How does a small protein hold a surface that is greasy in the middle and charged around the rim? That is the problem on this sigma-70 family RNA polymerase sigma factor, a member of the protein family that guides RNA polymerase to promoters. Leucines and isoleucines ask for a close, dry fit, while nearby lysines, arginines and glutamates ask for partners of opposite charge. Every structure and every binding effect I describe is a computer prediction; nobody has made or tested any of these binders.

Here is the target: MDLEELIHNCKKGKRKAQAELYRKYSGILFGMCLKYSRNKTEAEDNLHDSFMTIFNKIDQFNFNGSFEGWIKRITVNTVLQKYRKEQHLNVVSENTVEEMDVDTDQVDVSLSTLLGYIQELPNKYRLTFNLYVLDGYSHKEISEMLGTSAGTSKSNLARAKMILREKIKKENINIA

And the binder we start from: MTPFERIQRIAILFYSAVIALALFYVLANPDDDGDDDDDEDEREFFKEAREKQAKQDKRLRDLQDKYEREREERER

The binder is two helices joined by an acidic loop. Helix 1 lies along the greasy strip, where its L23 meets target L114, L164 and I168. Helix 2 carries most of the charged contacts, such as binder E68 with target R23. In each round, a replacement is judged against the current lead, which at first is this starting design.

## Round 1: I12H/R61Q

Two replacements arrive together. In helix 1, I12 rests against target F30 and L34. In helix 2, R61 lies over target I28 and forms a salt bridge with target E68. What happens when they become histidine and glutamine?

Computed binding goes down sharply, so the lead stays as it is. H12 loses F30 and touches L34, S112 and L115 instead. Q61 gives up the salt bridge, though its side chain hydrogen-bonds to the backbone of K24. A likely factor is the more polar H12 among greasy neighbors, but the pair can't be separated here.

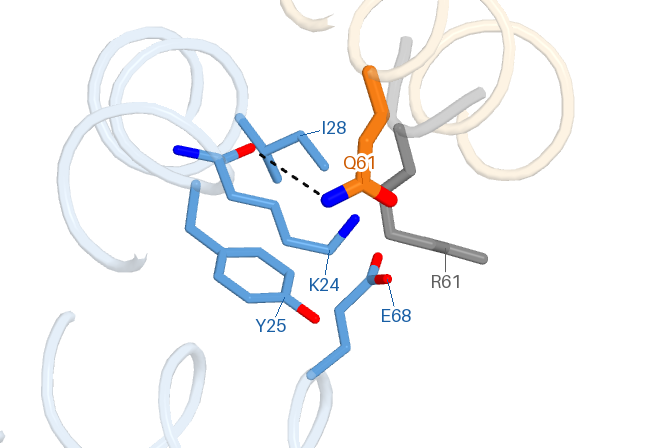
Binder replacement R61Q, with the old side chain in gray, the new one in orange, and target residues K24, Y25, I28 and E68 in blue. Throughout, dashed lines are the polar contacts of just the one model drawn; some don't hold up in repeat predictions, and the text doesn't count them.

## Round 2: L13D/P30A

Now two residues at the margins. L13, in helix 1, only grazes target D108. P30, in the loop, makes slight contact with target R165.

The pair is predicted to be tolerated, with no real change in binding, and it isn't carried forward. D13 has no lasting contact with the target, while A30 now rests against R165. Probably little changes because neither original side chain was contributing much.

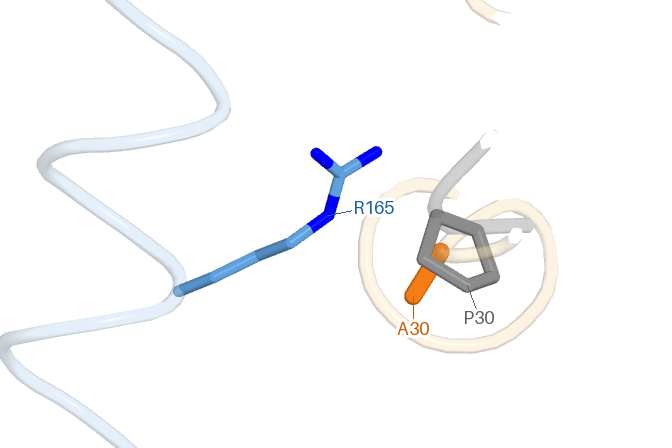
Binder replacement P30A beside target residue R165.

## Round 3: Q8H

Near the start of helix 1, Q8 lies against the aromatic ring of target F30. The replacement is histidine, which is also polar but has a ring of its own.

Predicted affinity rises, and Q8H joins the current lead. H8 still sits against F30, so the list of contacts at this position doesn't change. The likely gain is in quality: an aromatic ring suits another ring better than a glutamine chain does. Farther away, binder D39 also picks up hydrogen bonds to target Y132, which may be part of the effect.

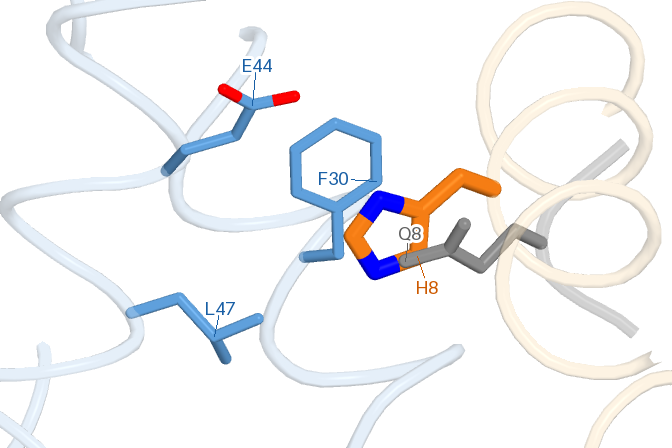
Binder replacement Q8H near target residues F30, E44 and L47.

## Round 4: D39E

D39 opens helix 2. Both its backbone and its side chain hydrogen-bond to target Y132, and its side chain also bonds to the backbone of H139. Glutamate keeps the charge and adds length.

Predicted affinity holds level, and the lead keeps D39. E39 retains the backbone bond to Y132 and the side-chain bond to the backbone of H139. Its own side-chain bond to Y132 goes, but binder E42 now makes one. The conserved negative charge probably explains the even result.

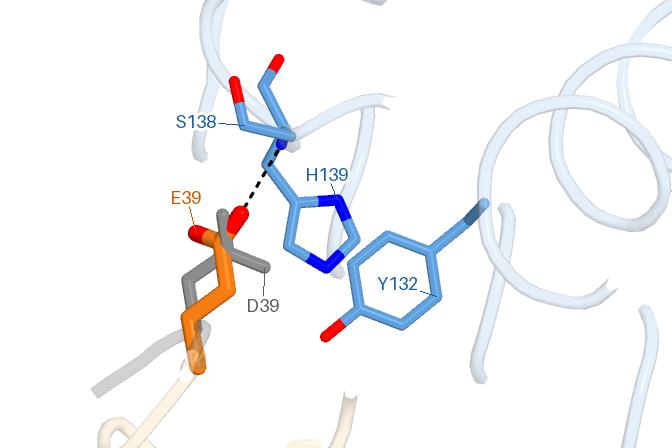
Binder replacement D39E beside target residues Y132, S138 and H139.

## Round 5: S16M/R61L

S16 sits midway along helix 1, against target L111. R61 has the same roles as before, near I28 and paired with E68. Both now become greasy, as methionine and leucine.

The pair is predicted to bind worse, and neither replacement is kept. Yet M16 reaches more of the target, adding S112 and L115, and L61 lies against K24, Y25 and I28 while losing the salt bridge. More contact evidently isn't enough. The added bulk at 16 may crowd the helix, but this round alone can't assign the blame.

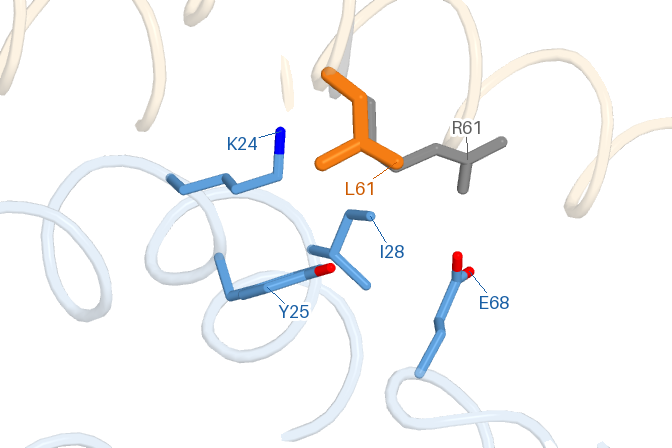
Binder replacement R61L near target residues K24, Y25, I28 and E68.

## Round 6: L27V/N29H

At the end of helix 1, L27 rests on target R165 and I168. Just beyond it, the backbone of N29 hydrogen-bonds to R165.

Computed binding stays about where it was, and the lead is unchanged. V27 touches the same two residues, and H29 keeps the backbone bond. Valine is still greasy, and a bond made by the backbone needn't depend on the side chain, so a level result is reasonable.

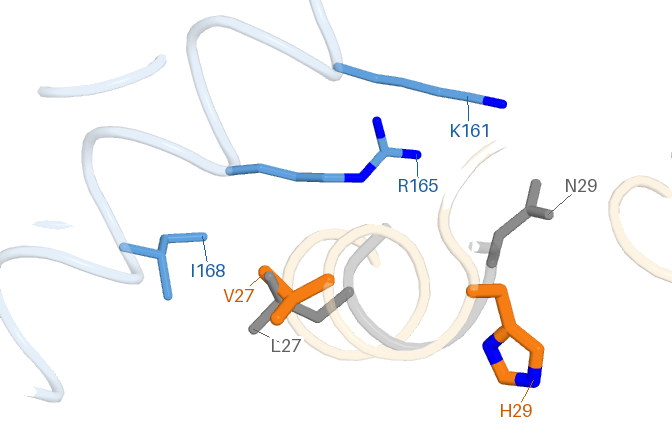
Binder replacements L27V and N29H near target residues K161, R165 and I168.

## Round 7: L23W

L23 lies deep in the greasy strip, against target L114, L164 and I168. Tryptophan is greasy too, but much larger.

The replacement is predicted to be severely damaging, and L23 stays. The model can't place W23 with any confidence, so there are no new contacts to read. The simplest inference is size: a space that suits leucine has no room for the wider ring system.

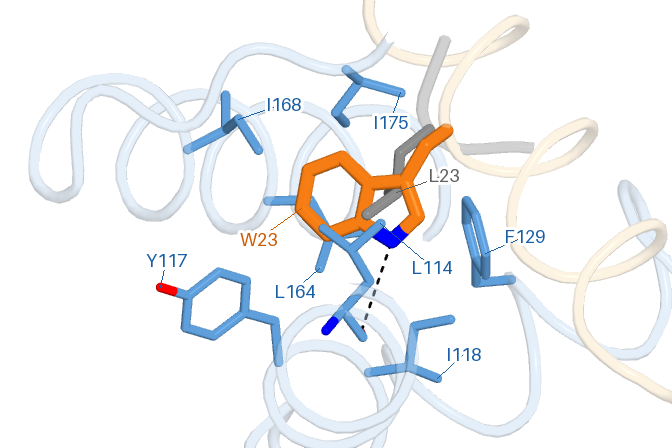
Binder replacement L23W among target residues L114, Y117, I118, F129, L164, I168 and I175.

## Round 8: A20G

A20 sits on the same helix, making only light contact with target L111 and L114. Glycine removes its one methyl group.

Predicted affinity neither rises nor falls, and A20 remains in the lead. G20 grazes L114 and I175. With so small a side chain, there was probably little to lose.

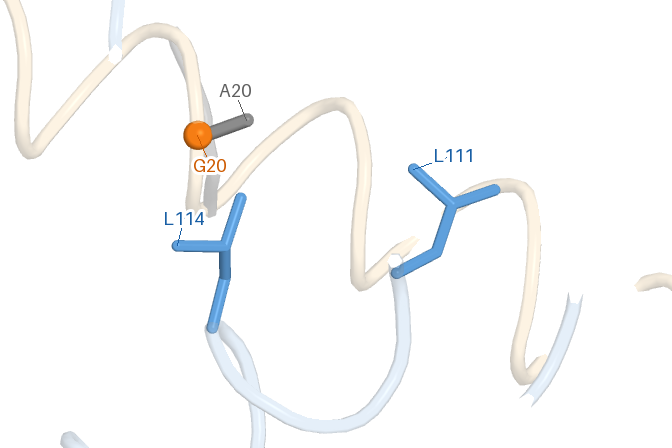
Binder replacement A20G near target residues L111 and L114.

## Round 9: A20L

We're at the same position with the same light contacts, but this time the side chain grows to leucine.

Computed binding falls steeply, and the lead keeps A20. L20 does gain firm contact with target L114. Elsewhere, though, V26 leaves F129, and the side chain of D39 loses its bonds to Y132 and to the backbone of H139. Leucine is probably too big for this close approach.

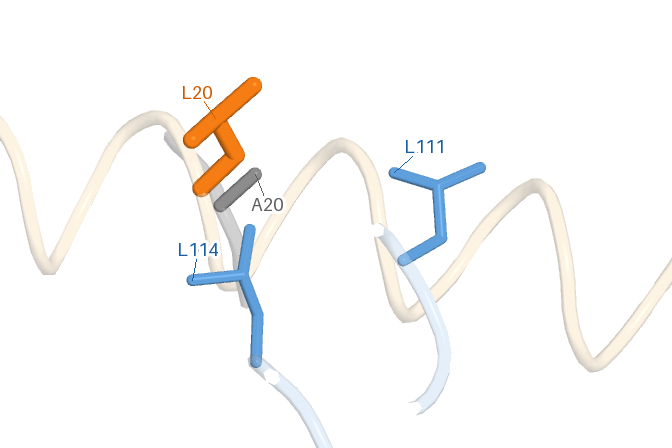
Binder replacement A20L near target residues L111 and L114.

## Round 10: S16M/N29H

S16M returns, now alongside N29H. As before, S16 touches target L111, and the backbone of N29 bonds to R165.

The pair is predicted to bind far worse, and it goes no further. M16 again spreads over L111, S112 and L115, while its neighbor I19 loses contact with L114 and L115. H29 keeps its backbone bond, and N29H was tolerated in round 6 beside L27V. Suspicion therefore falls on methionine's bulk, though not conclusively.

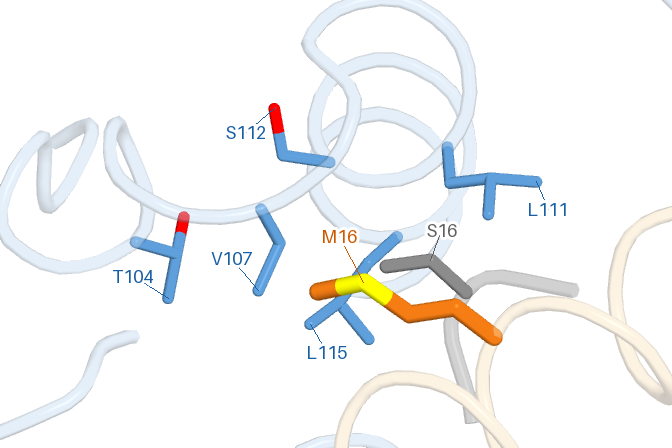
Binder replacement S16M among target residues T104, V107, L111, S112 and L115.

## Round 11: S16L

Here position 16 changes alone. Serine, against target L111, becomes leucine.

Predicted affinity decreases by a large margin, and S16 stays. L16 touches L111 and L115, but I19 loses L115 and V26 loses F129. This single replacement supports the crowding idea: greasy contact gained at 16 seems to cost contact elsewhere along the helix.

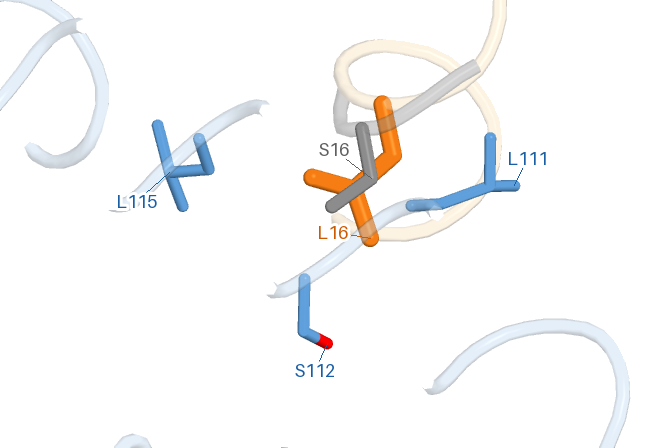
Binder replacement S16L beside target residues L111, S112 and L115.

## Round 12: D65A

On helix 2, D65 forms a salt bridge with target K24. Alanine removes the charge entirely.

Perhaps surprisingly, the loss is predicted to be tolerated, with binding about the same; D65 stays in the lead. A65 has no lasting contact with the target. Charged groups must give up water to pair, so this salt bridge may have been worth little overall.

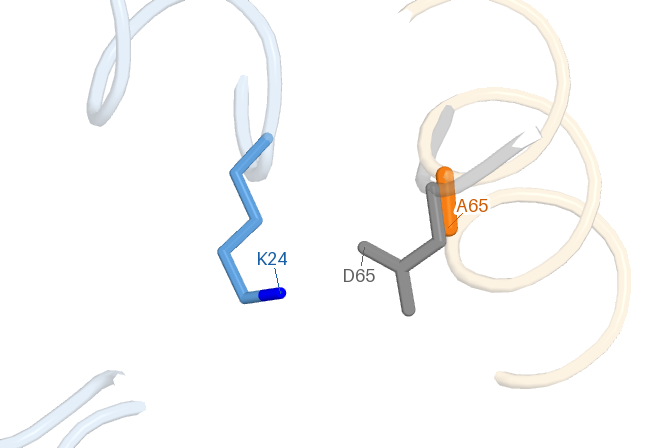
Binder replacement D65A beside target residue K24.

## Round 13: R61F

R61 is back, over target I28 and paired with E68. This time it changes alone, to phenylalanine.

Computed binding doesn't move appreciably, and the lead keeps R61. F61 loses the salt bridge but lies against K24, Y25 and I28. Greasy and aromatic contact probably makes up for the missing charge pair.

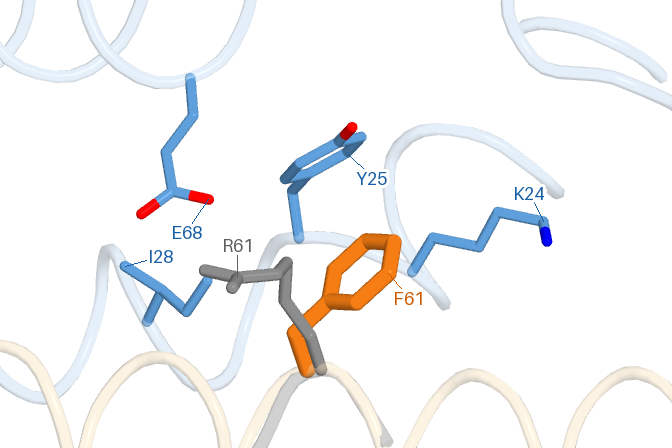
Binder replacement R61F near target residues K24, Y25, I28 and E68.

## Round 14: Y15A/D62E

In helix 1, Y15 rests on target G31 and K35. In helix 2, D62 has no lasting target contact. They become alanine and glutamate.

The pair is predicted to be advantageous, and both replacements join the current lead. A15 still touches K35, and I19 now does too. E62, like D62, stays clear of the target. Trimming the bulky tyrosine may let the helix settle better, but no round tests either replacement alone, so the credit is shared.

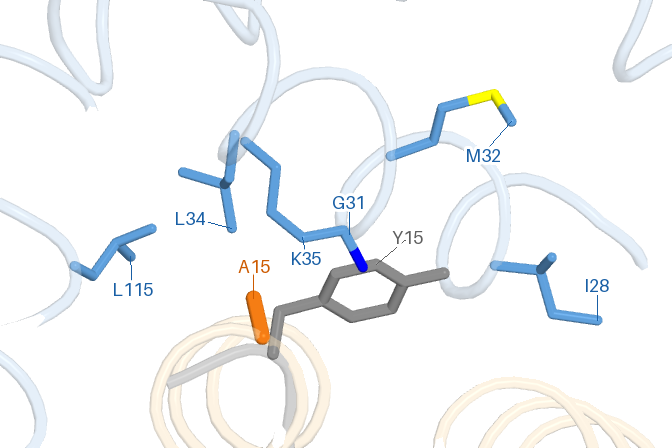
Binder replacement Y15A among target residues I28, G31, M32, L34, K35 and L115.

## Round 15: D39E/Q64A

D39E returns, this time with Q64A. D39 bonds to target Y132 through backbone and side chain, and Q64, in helix 2, lies against target R23 and K24.

Predicted affinity is essentially unchanged, and the lead stands. E39 exchanges its Y132 hydrogen bonds for packing, and its side chain bonds to the backbone of H139. A64 keeps only K24. The retained charge at 39 again offers a plausible reason.

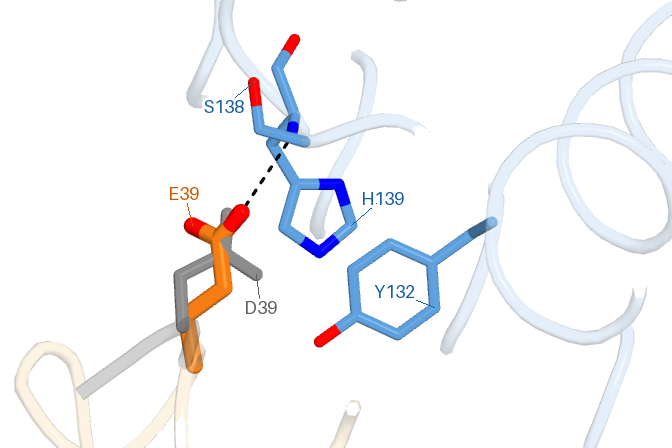
Binder replacement D39E near target residues Y132, S138 and H139.

## Round 16: L60F

L60, on helix 2, sits against target I28. Phenylalanine is greasy as well, but larger.

It is predicted to bind far worse, so L60 stays. F60 still meets I28 and adds G27, while Q53 loses its side-chain bonds to K35 and to the backbone of L134. The extra bulk probably disturbs the fit between helix 2 and the target.

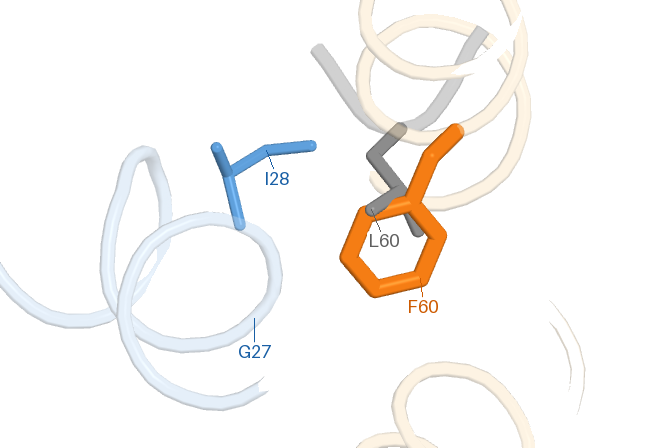
Binder replacement L60F beside target residues G27 and I28.

## Round 17: I12E

I12 again, touching target F30 and L34, but changed alone and to a charged residue.

Computed binding comes out level, and I12 is kept. E12 leaves F30, holds on to L34, and forms a salt bridge with K40. That new charge pair likely offsets the lost greasy contact, an option H12 didn't find in round 1.

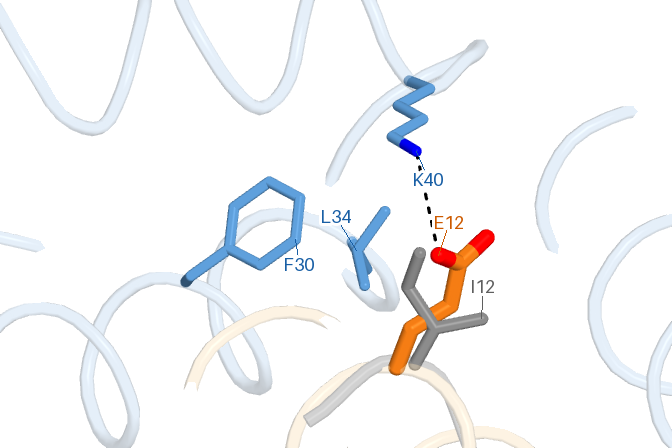
Binder replacement I12E near target residues F30, L34 and K40.

## Round 18: I19V

I19 faces target K35, L114, L115 and I118. Valine is slightly smaller and just as greasy.

The replacement is predicted to be tolerated, with no clear gain or loss, and it isn't adopted. V19 touches the same four residues, so similar shape and chemistry probably account for the result.

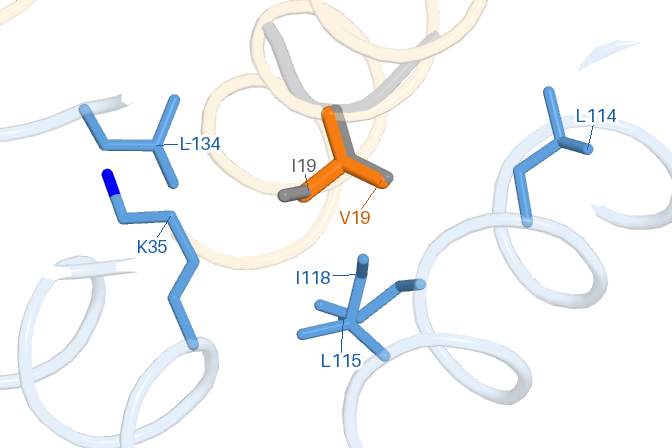
Binder replacement I19V among target residues K35, L114, L115, I118 and L134.

## What this target wants

The overall best is the lead from round 14, carrying Q8H, Y15A and D62E. It is predicted to bind far better than the starting design.

The final binder: MTPFERIHRIAILFASAVIALALFYVLANPDDDGDDDDDEDEREFFKEAREKQAKQDKRLRELQDKYEREREERER

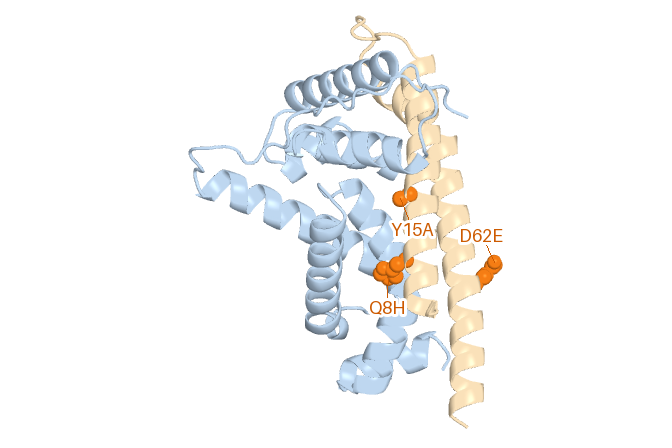
The whole final complex, with the target in pale blue, the binder in pale orange, and the side chains that differ from the start as orange spheres.

Along helix 1, the predictions favor greasy side chains of limited size. Leucine suits 23, where tryptophan fails badly. Isoleucine or valine serves at 19, and valine at 27 is tolerated alongside N29H. Positions 16 and 20 should stay small: leucine is heavily penalized at both, even though it gains contact. Alanine at 15 looks promising, with the credit shared with D62E. At 8, histidine against target F30 is favored over glutamine.

Position 12 accepts isoleucine, or glutamate that can reach target K40; histidine is doubtful, having been tried only with R61Q.

On helix 2, leucine at 60 is favored over phenylalanine. Position 61 accepts arginine or phenylalanine, while leucine and glutamine appeared only in losing pairs. An acid at 39 suits the region around Y132 and H139. The salt bridge from D65 to K24 seems dispensable. Others, such as E68 with R23 and D57 with K72, fit the target's charges but were never tested by replacement.

The habit to avoid is counting contacts. In these predictions, a larger side chain often touches more of the target and still binds worse. Fit comes first.